# Variants of an antibody Fv against a DUF86 domain-containing protein

The target is a bacterial DUF86 domain-containing protein: MSKHRDEKHYLSDILESIEAIEIYLEKISYEEFINDRKTYSATIRELEVIGEAVSKISDEIKAKYQDVLWQPIKDFRNKIVHEYFGIDYKMVWDIVKNELPILNSQISNIINDIV

The starting Fv, whose residues are marked VH or VL and numbered sequentially along each chain, is: VH: EVQLVESGGGLVQPGGSLRLSCAASGFTFSDSKMNWVRQAPGKGLEWVGEIESESYEYTTHYAESVKGRFTISRDDSKNSLYLQMNSLKTEDTAVYYCARFGFGFIFVSDSPGFQMPWGQGTTVTVSS VL: DIVMTQTPLSLSVTPGQPASISCKSSQSLLYPLGKTLLNWVLQKPGQSPQRLIYEASNRASGVPDRFSGSGSGTDFTLKISRVEAEDVGVYYCMQILDLPTFGQGTKLEIK

Folding the sequences together gives this model.
Amino acid sequence: MSKHRDEKHYLSDILESIEAIEIYLEKISYEEFINDRKTYSATIRELEVIGEAVSKISDEIKAKYQDVLWQPIKDFRNKIVHEYFGIDYKMVWDIVKNELPILNSQISNIINDIV
Amino acid sequence: EVQLVESGGGLVQPGGSLRLSCAASGFTFSDSKMNWVRQAPGKGLEWVGEIESESYEYTTHYAESVKGRFTISRDDSKNSLYLQMNSLKTEDTAVYYCARFGFGFIFVSDSPGFQMPWGQGTTVTVSS
Amino acid sequence: DIVMTQTPLSLSVTPGQPASISCKSSQSLLYPLGKTLLNWVLQKPGQSPQRLIYEASNRASGVPDRFSGSGSGTDFTLKISRVEAEDVGVYYCMQILDLPTFGQGTKLEIK
């Protein structure tokens, strides 16, 4: 019960960061995104938060729900922390626009499963 | 199942116009960059052009051989891709395929959506 | 544009023997986070092209495990461990790092 409550906390942080990014990018075009350092930096920060939350999810959950690419998410966060220049606007936009809606659904399902 | 079906091919005279269609199903078409590829009789595959998804403002790119004569468009509400071909030349004679080439996801598995479908093709013959 | 060069352009193989096809790109196909944006496509006689290998080494769904892709950077190889009659056709490498381009194709025949 309390172990699952702790896992739910980290999973919920992922969902909150996804929602924050959706708000940041509301009615924002790709061209506007690449010319708005404040929005880009805020989006990158939220992706870092997602990666930090992933680092705290148990190996048991990660092994059970492999449609989430846990290690690549962690590797991306490590790249933000250690090698910022390997992250570009198009790669961030691709993740946010094409992958985060799917990730949101998958994380929501995990939360519901571990009651 | 993932499927692409081309239509609209036929016989046309040089200088004429033709519009090809591609109907997509089984994947999230609106999120996909889509491509046209052609193959002249007895020849290899030649990329014709691409159209990005809405999140990249439907930006298009074309092979130099067709630039200014061909226009790619899409209608995401109908899961449909189009190729408008104008000022056709005999060297445009080919089988035309629509295709999704795919792009590996980083955060999530795109299975079964990670597919690289090719259609069956539609034949365009440009002849007098 | 990124130029894709295949060798050989034609290959005649005794059934049950291995086959190897080389593909070289004019610039690196490496994408950030270790992805290599090279695909292999097979066109069997009288058929449309079909997916074979994506991201240099991953088999598409339904592709037999006798097919394998390898390589990185600019040098790539498609191997068939034991060629079967159904493997006849033209094999293309293609890149999707920039505007897509294809190799010239390699025609595989049974000898």

All structures and effects reported here are computed predictions, not measurements.

## Trial 1

Model output for VH p.Ile106Leu, VH p.Phe107Lys and VL p.Leu33Val together shows greatly impaired binding. In the starting design, VH Phe107 in CDR-H3 sits among target Leu47, Ile73, Phe76, Ile95 and Leu100, while VH Ile106 and VL Leu33 both touch target Met91. The variant cannot be placed reliably. Lysine probably suits this nonpolar site poorly, but no swap can be singled out.

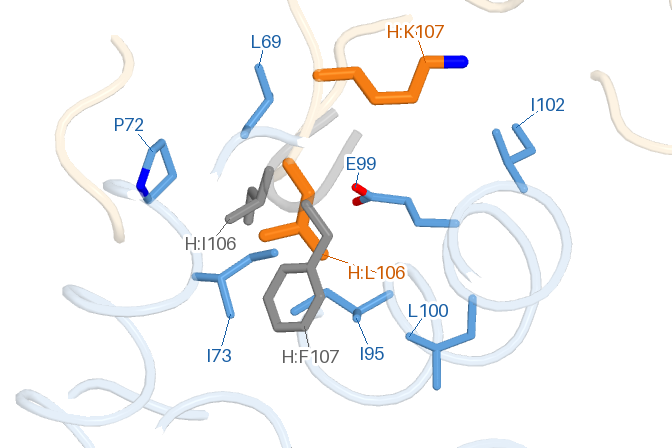
VH p.Phe107Lys and p.Ile106Leu are overlaid on the earlier pose near target Ile73, Ile95 and Leu100, with old side chains gray, new ones orange and target residues blue. These views use one predicted model apiece and draw its polar contacts as dashes; the text goes by what most predictions agree on, which may be fewer bonds.

## Trial 2

With VH p.Glu57Tyr, the Fv is predicted to grip the target far worse than the starting design does. The CDR-H2 glutamate only grazes target Ser29, and the tyrosine variant has no dependable pose. So marginal a contact does not explain the loss.

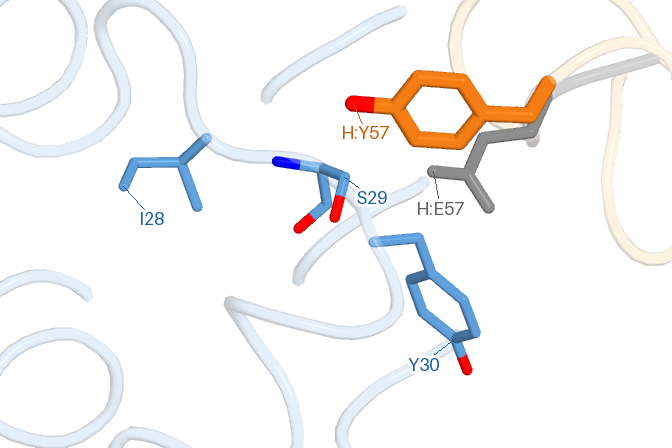
VH p.Glu57Tyr is overlaid on the earlier pose beside target Ile28, Ser29 and Tyr30.

## Trial 3

For the VH p.Asp31Arg variant, we expect stronger binding than the starting design's. In CDR-H1, aspartate scarcely reaches target Asn98, whereas arginine rests against target Pro101. The longer side chain may offer the proline ring a surface that aspartate cannot. The swap is carried forward.

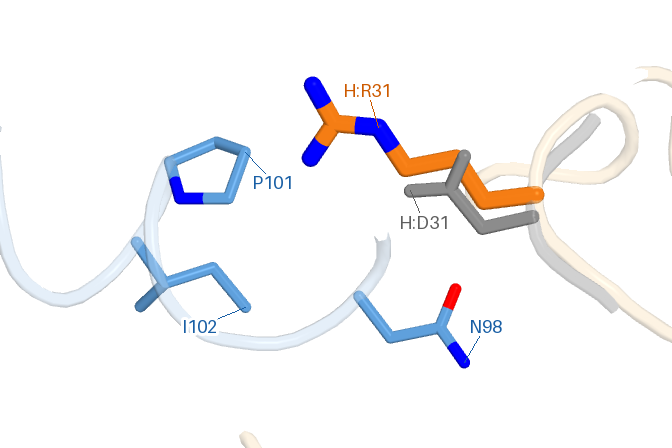
VH p.Asp31Arg is shown with target Asn98, Pro101 and Ile102.

## Trial 4

Model output for VH p.Glu52Asp indicates impaired binding relative to the best design so far. The CDR-H2 glutamate brushes target Lys90, while aspartate makes no consistent contact, and VH Val108 also loses target Gln106. Shortening the acid may weaken its attraction to the lysine.

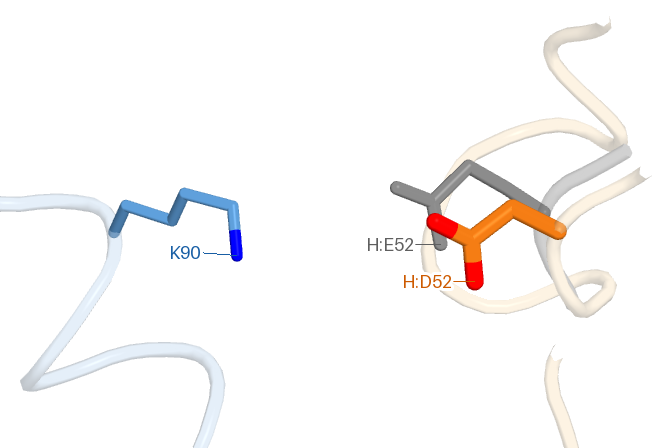
VH p.Glu52Asp is shown with target Lys90.

## Trial 5

With VH p.Tyr56Ile, the predicted grip is worse. This CDR-H2 tyrosine lies against target Tyr30, Lys90 and Trp93 and hydrogen-bonds to target Lys90 and Asp94. Isoleucine keeps only the tryptophan contact, and VH Val108 loses target Gln106. The site appears to need more than hydrophobic bulk.

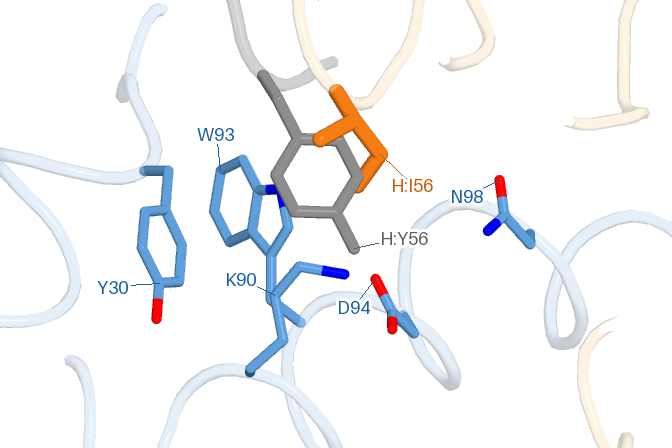
VH p.Tyr56Ile appears with target Tyr30, Lys90, Trp93 and Asp94.

## Trial 6

For the variant combining VH p.Phe107Met, VL p.Tyr31Trp and VL p.Pro32Leu, we expect weaker binding. The Fv docks differently, with VH Met107 leaving the phenylalanine's nonpolar site for target His82 and Phe85. In CDR-L1, VL Pro32 originally touches target Met91, which VL Tyr31 only skims; their replacements both reach target Pro72 and Phe76, among other residues. These broader contacts apparently fail to compensate, though the three effects cannot be separated.

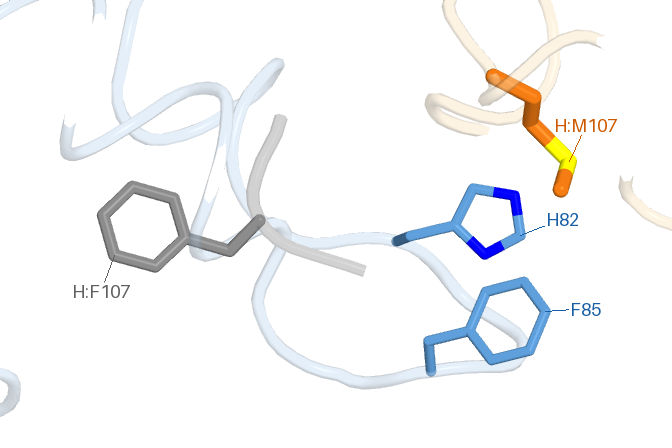
VH p.Phe107Met appears with target His82 and Phe85, the old binder overlaid on the new pose.

## Trial 7

Model output for VH p.Phe107Val shows improved binding. The pose shifts: valine gives up the nonpolar cluster, keeps the backbone hydrogen bond to target Glu99 and meets target Ile102. VH Phe105 gains target Met91 and Ile95, and VH Tyr56 settles against target Asp94, while VH Val108 loses target Glu99 and Ile102. The benefit probably comes from this reseating of CDR-H3. The swap is carried forward.

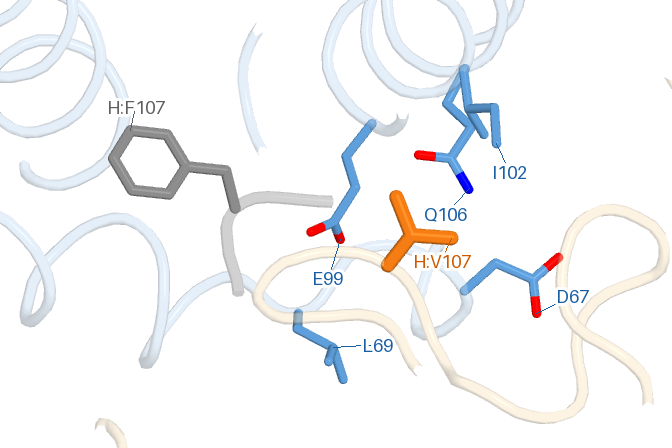
VH p.Phe107Val appears with target Leu69, Glu99 and Ile102, the old binder overlaid on the new pose.

## Trial 8

With VH p.Arg31Val, the Fv is predicted to hold the target less well. Valine touches target Asn98 instead of Pro101, and VH Phe105 loses its packing against target Glu99. As with the original aspartate, a short side chain seems unable to reach the proline.

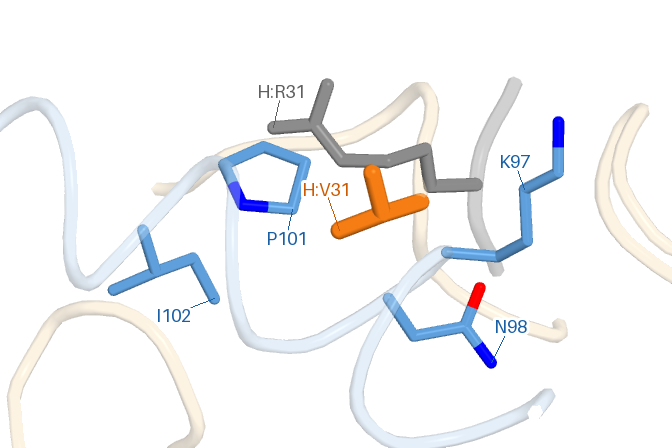
VH p.Arg31Val is shown with target Asn98 and Pro101.

## Trial 9

For the VH p.Tyr56Phe variant, we expect weaker binding than for the best design so far. The ring still contacts target Tyr30, Lys90, Trp93 and Asp94, but the hydrogen bond to that aspartate disappears. New contacts elsewhere, including a salt bridge from VH Glu52 to target Lys90, do not offset the change, which suggests that the hydroxyl itself matters.

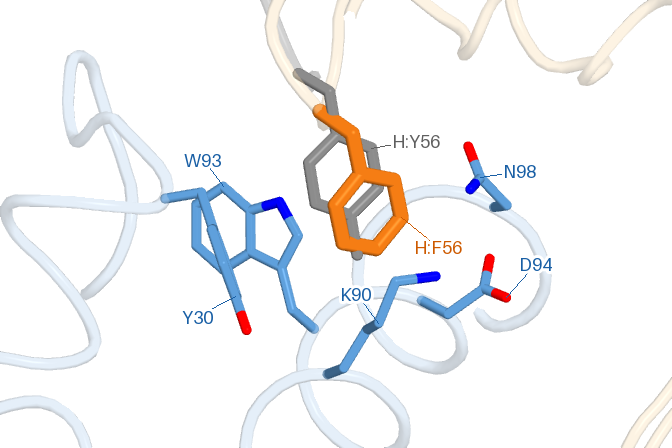
VH p.Tyr56Phe is shown with target Tyr30, Lys90, Trp93 and Asp94.

## Trial 10

Model output for VH p.Phe114Leu points to impaired binding. The CDR-H3 phenylalanine spans target Asn98, Glu99 and Ile102, whereas leucine reaches only the last. A broad, flat ring probably covers this helical surface better.

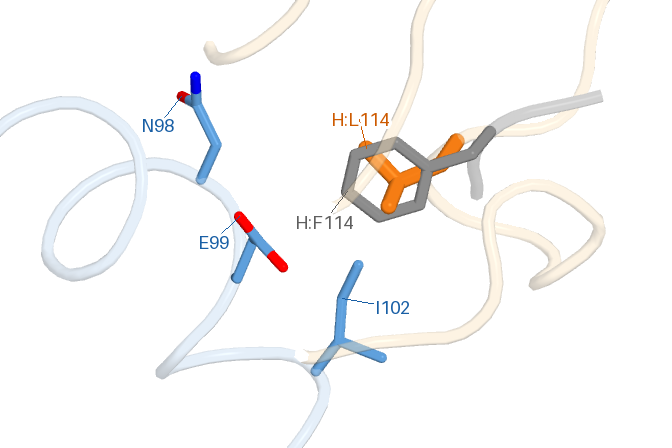
VH p.Phe114Leu appears with target Asn98, Glu99 and Ile102.

## Trial 11

With VH p.Val108Lys, the modelled grip is better. Valine at this CDR-H3 position touches target loop residues Asp67 and Leu69, and lysine retains only the leucine, so these contacts do not explain the gain. Attraction to the nearby aspartate is possible, although no salt bridge appears. The swap is carried forward.

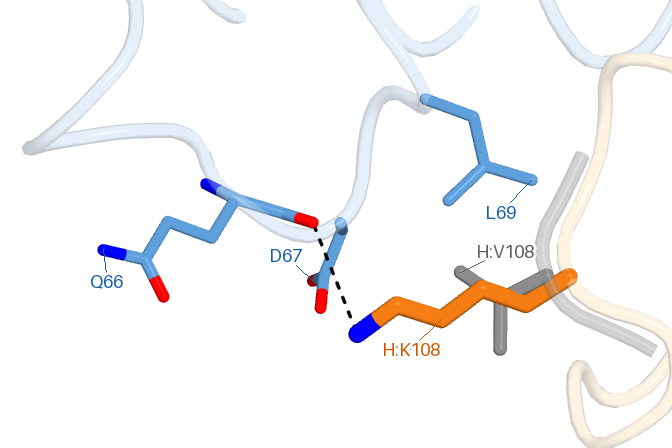
VH p.Val108Lys is shown with target Gln66, Asp67 and Leu69.

## Trial 12

For the VH p.Phe114Tyr variant, we expect binding on par with the best design so far. Tyrosine stays on target Ile102 and trades packing against target Asn98 and Glu99 for a hydrogen bond to that asparagine's backbone. Either aromatic ring seems adequate, and phenylalanine is retained.

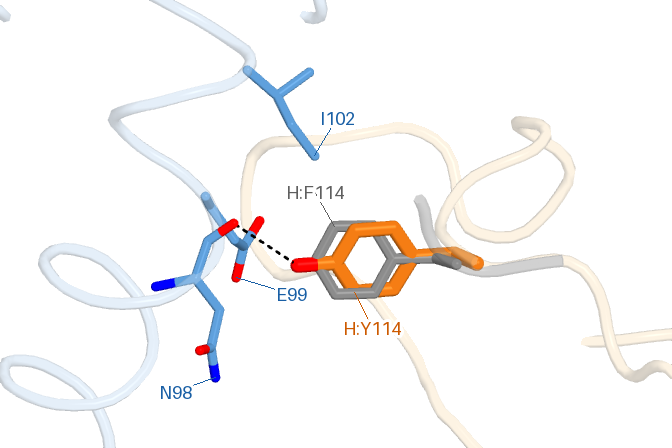
VH p.Phe114Tyr is shown with target Asn98, Glu99 and Ile102.

## Trial 13

Model output for VH p.Val107Phe, VH p.Gly113Tyr and VL p.Leu33Met together shows improved binding. The restored VH Phe107 does not return to its original cluster; it keeps valine's contacts and adds target Asp67, Val68, Leu103 and Gln106. VH Tyr113 rests on target Ile102 and hydrogen-bonds to target Gln106, where glycine has no lasting contact. VL Met33 adds target Pro72 and Phe76 to Lys79 and Met91.

VH Ile106 and VH Lys108 also gain backbone-to-backbone hydrogen bonds with target Leu69 and Asp67, respectively, while some packing is lost, including that of VH Ile106 on target Ile95. Wider coverage and backbone pairing plausibly explain the gain, but no swap is isolated. All three are carried forward.

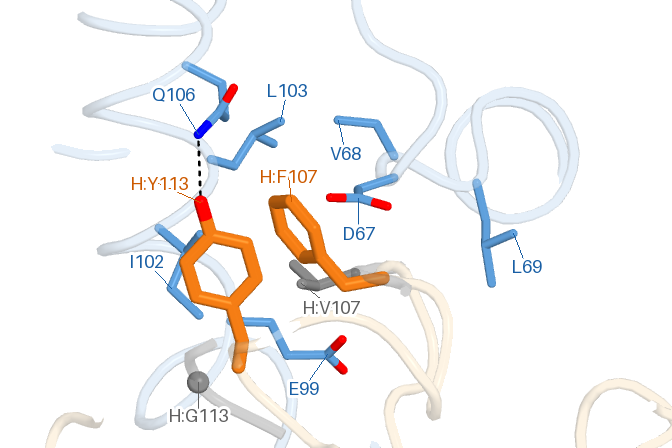
VH p.Val107Phe and p.Gly113Tyr appear with target Asp67, Val68, Ile102, Leu103 and Gln106.

## Trial 14

With VL p.Pro32Tyr, the Fv is predicted to grip the target about the same. Tyrosine keeps proline's contact with target Met91 and adds target Asp88, but VL Met33 loses target Lys79. The changes may cancel, and proline is retained.

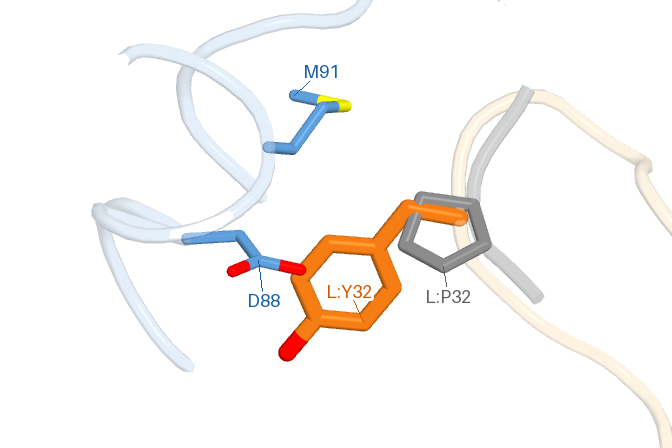
VL p.Pro32Tyr is shown with target Asp88 and Met91.

## Trial 15

For the VL p.Tyr31Asn variant, we expect far weaker binding. Tyrosine lightly touches target Asp88, Lys90 and Met91, while asparagine has no stable contact. VH Lys108 also loses a hydrogen bond to the backbone of target Gln66, and VL Met33 loses target Pro72. The ring may help position the binding loops, since its own contacts hardly account for so large an effect.

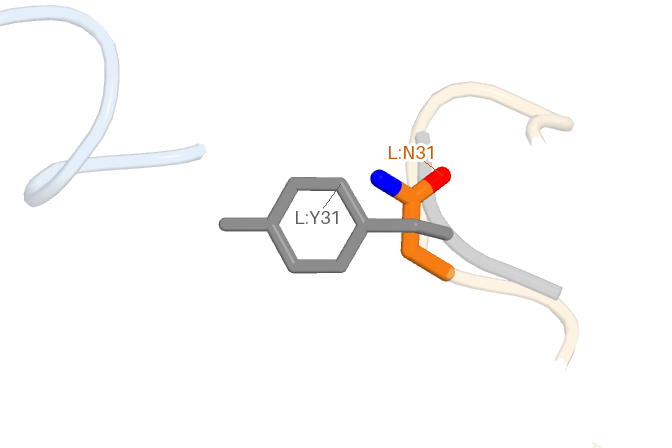
VL p.Tyr31Asn is shown with the old binder overlaid on the new pose and no target residue close enough to draw.

## The final design

The best design overall comes from trial 13: VH: EVQLVESGGGLVQPGGSLRLSCAASGFTFSRSKMNWVRQAPGKGLEWVGEIESESYEYTTHYAESVKGRFTISRDDSKNSLYLQMNSLKTEDTAVYYCARFGFGFIFKSDSPYFQMPWGQGTTVTVSS VL: DIVMTQTPLSLSVTPGQPASISCKSSQSLLYPMGKTLLNWVLQKPGQSPQRLIYEASNRASGVPDRFSGSGSGTDFTLKISRVEAEDVGVYYCMQILDLPTFGQGTKLEIK

It carries VH p.Asp31Arg, VH p.Val108Lys, VH p.Gly113Tyr and VL p.Leu33Met. Its interface is modelled with confidence, and its predicted binding is far better than the starting design's.

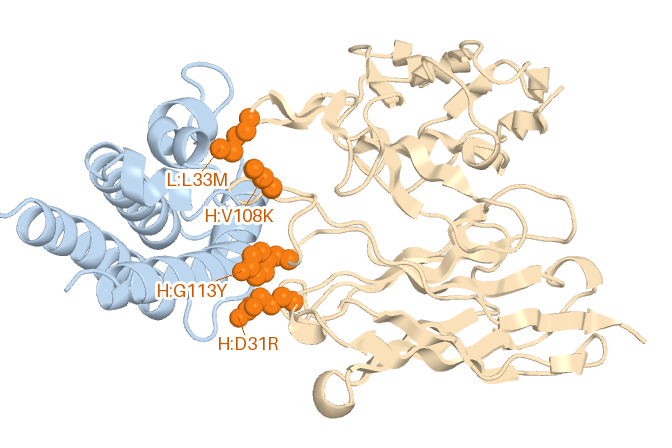
The final complex shows the target in pale blue, the binder in pale orange and side chains that differ from the start as orange spheres.

The predictions favor a largely hydrophobic CDR-H3 whose backbone hydrogen-bonds to target Asp67, Leu69 and Glu99. VH Phe105 covers target Met91 and Ile95, VH Ile106 covers target Ile73 and Phe76, and aromatic rings at VH 107, 113 and 114 gather around target Ile102, although valine also serves at VH 107. They further favor lysine at VH 108, arginine's reach at VH 31, both ring and hydroxyl at VH Tyr56, and a nonpolar side chain such as methionine at VL 33.

The predictions disfavor short side chains at VH 31, shortening VH Glu52, tyrosine at VH 57, and removing the ring from VH 114 or VL 31. Lysine and methionine at VH 107 also merit caution, though each is tested only alongside other swaps.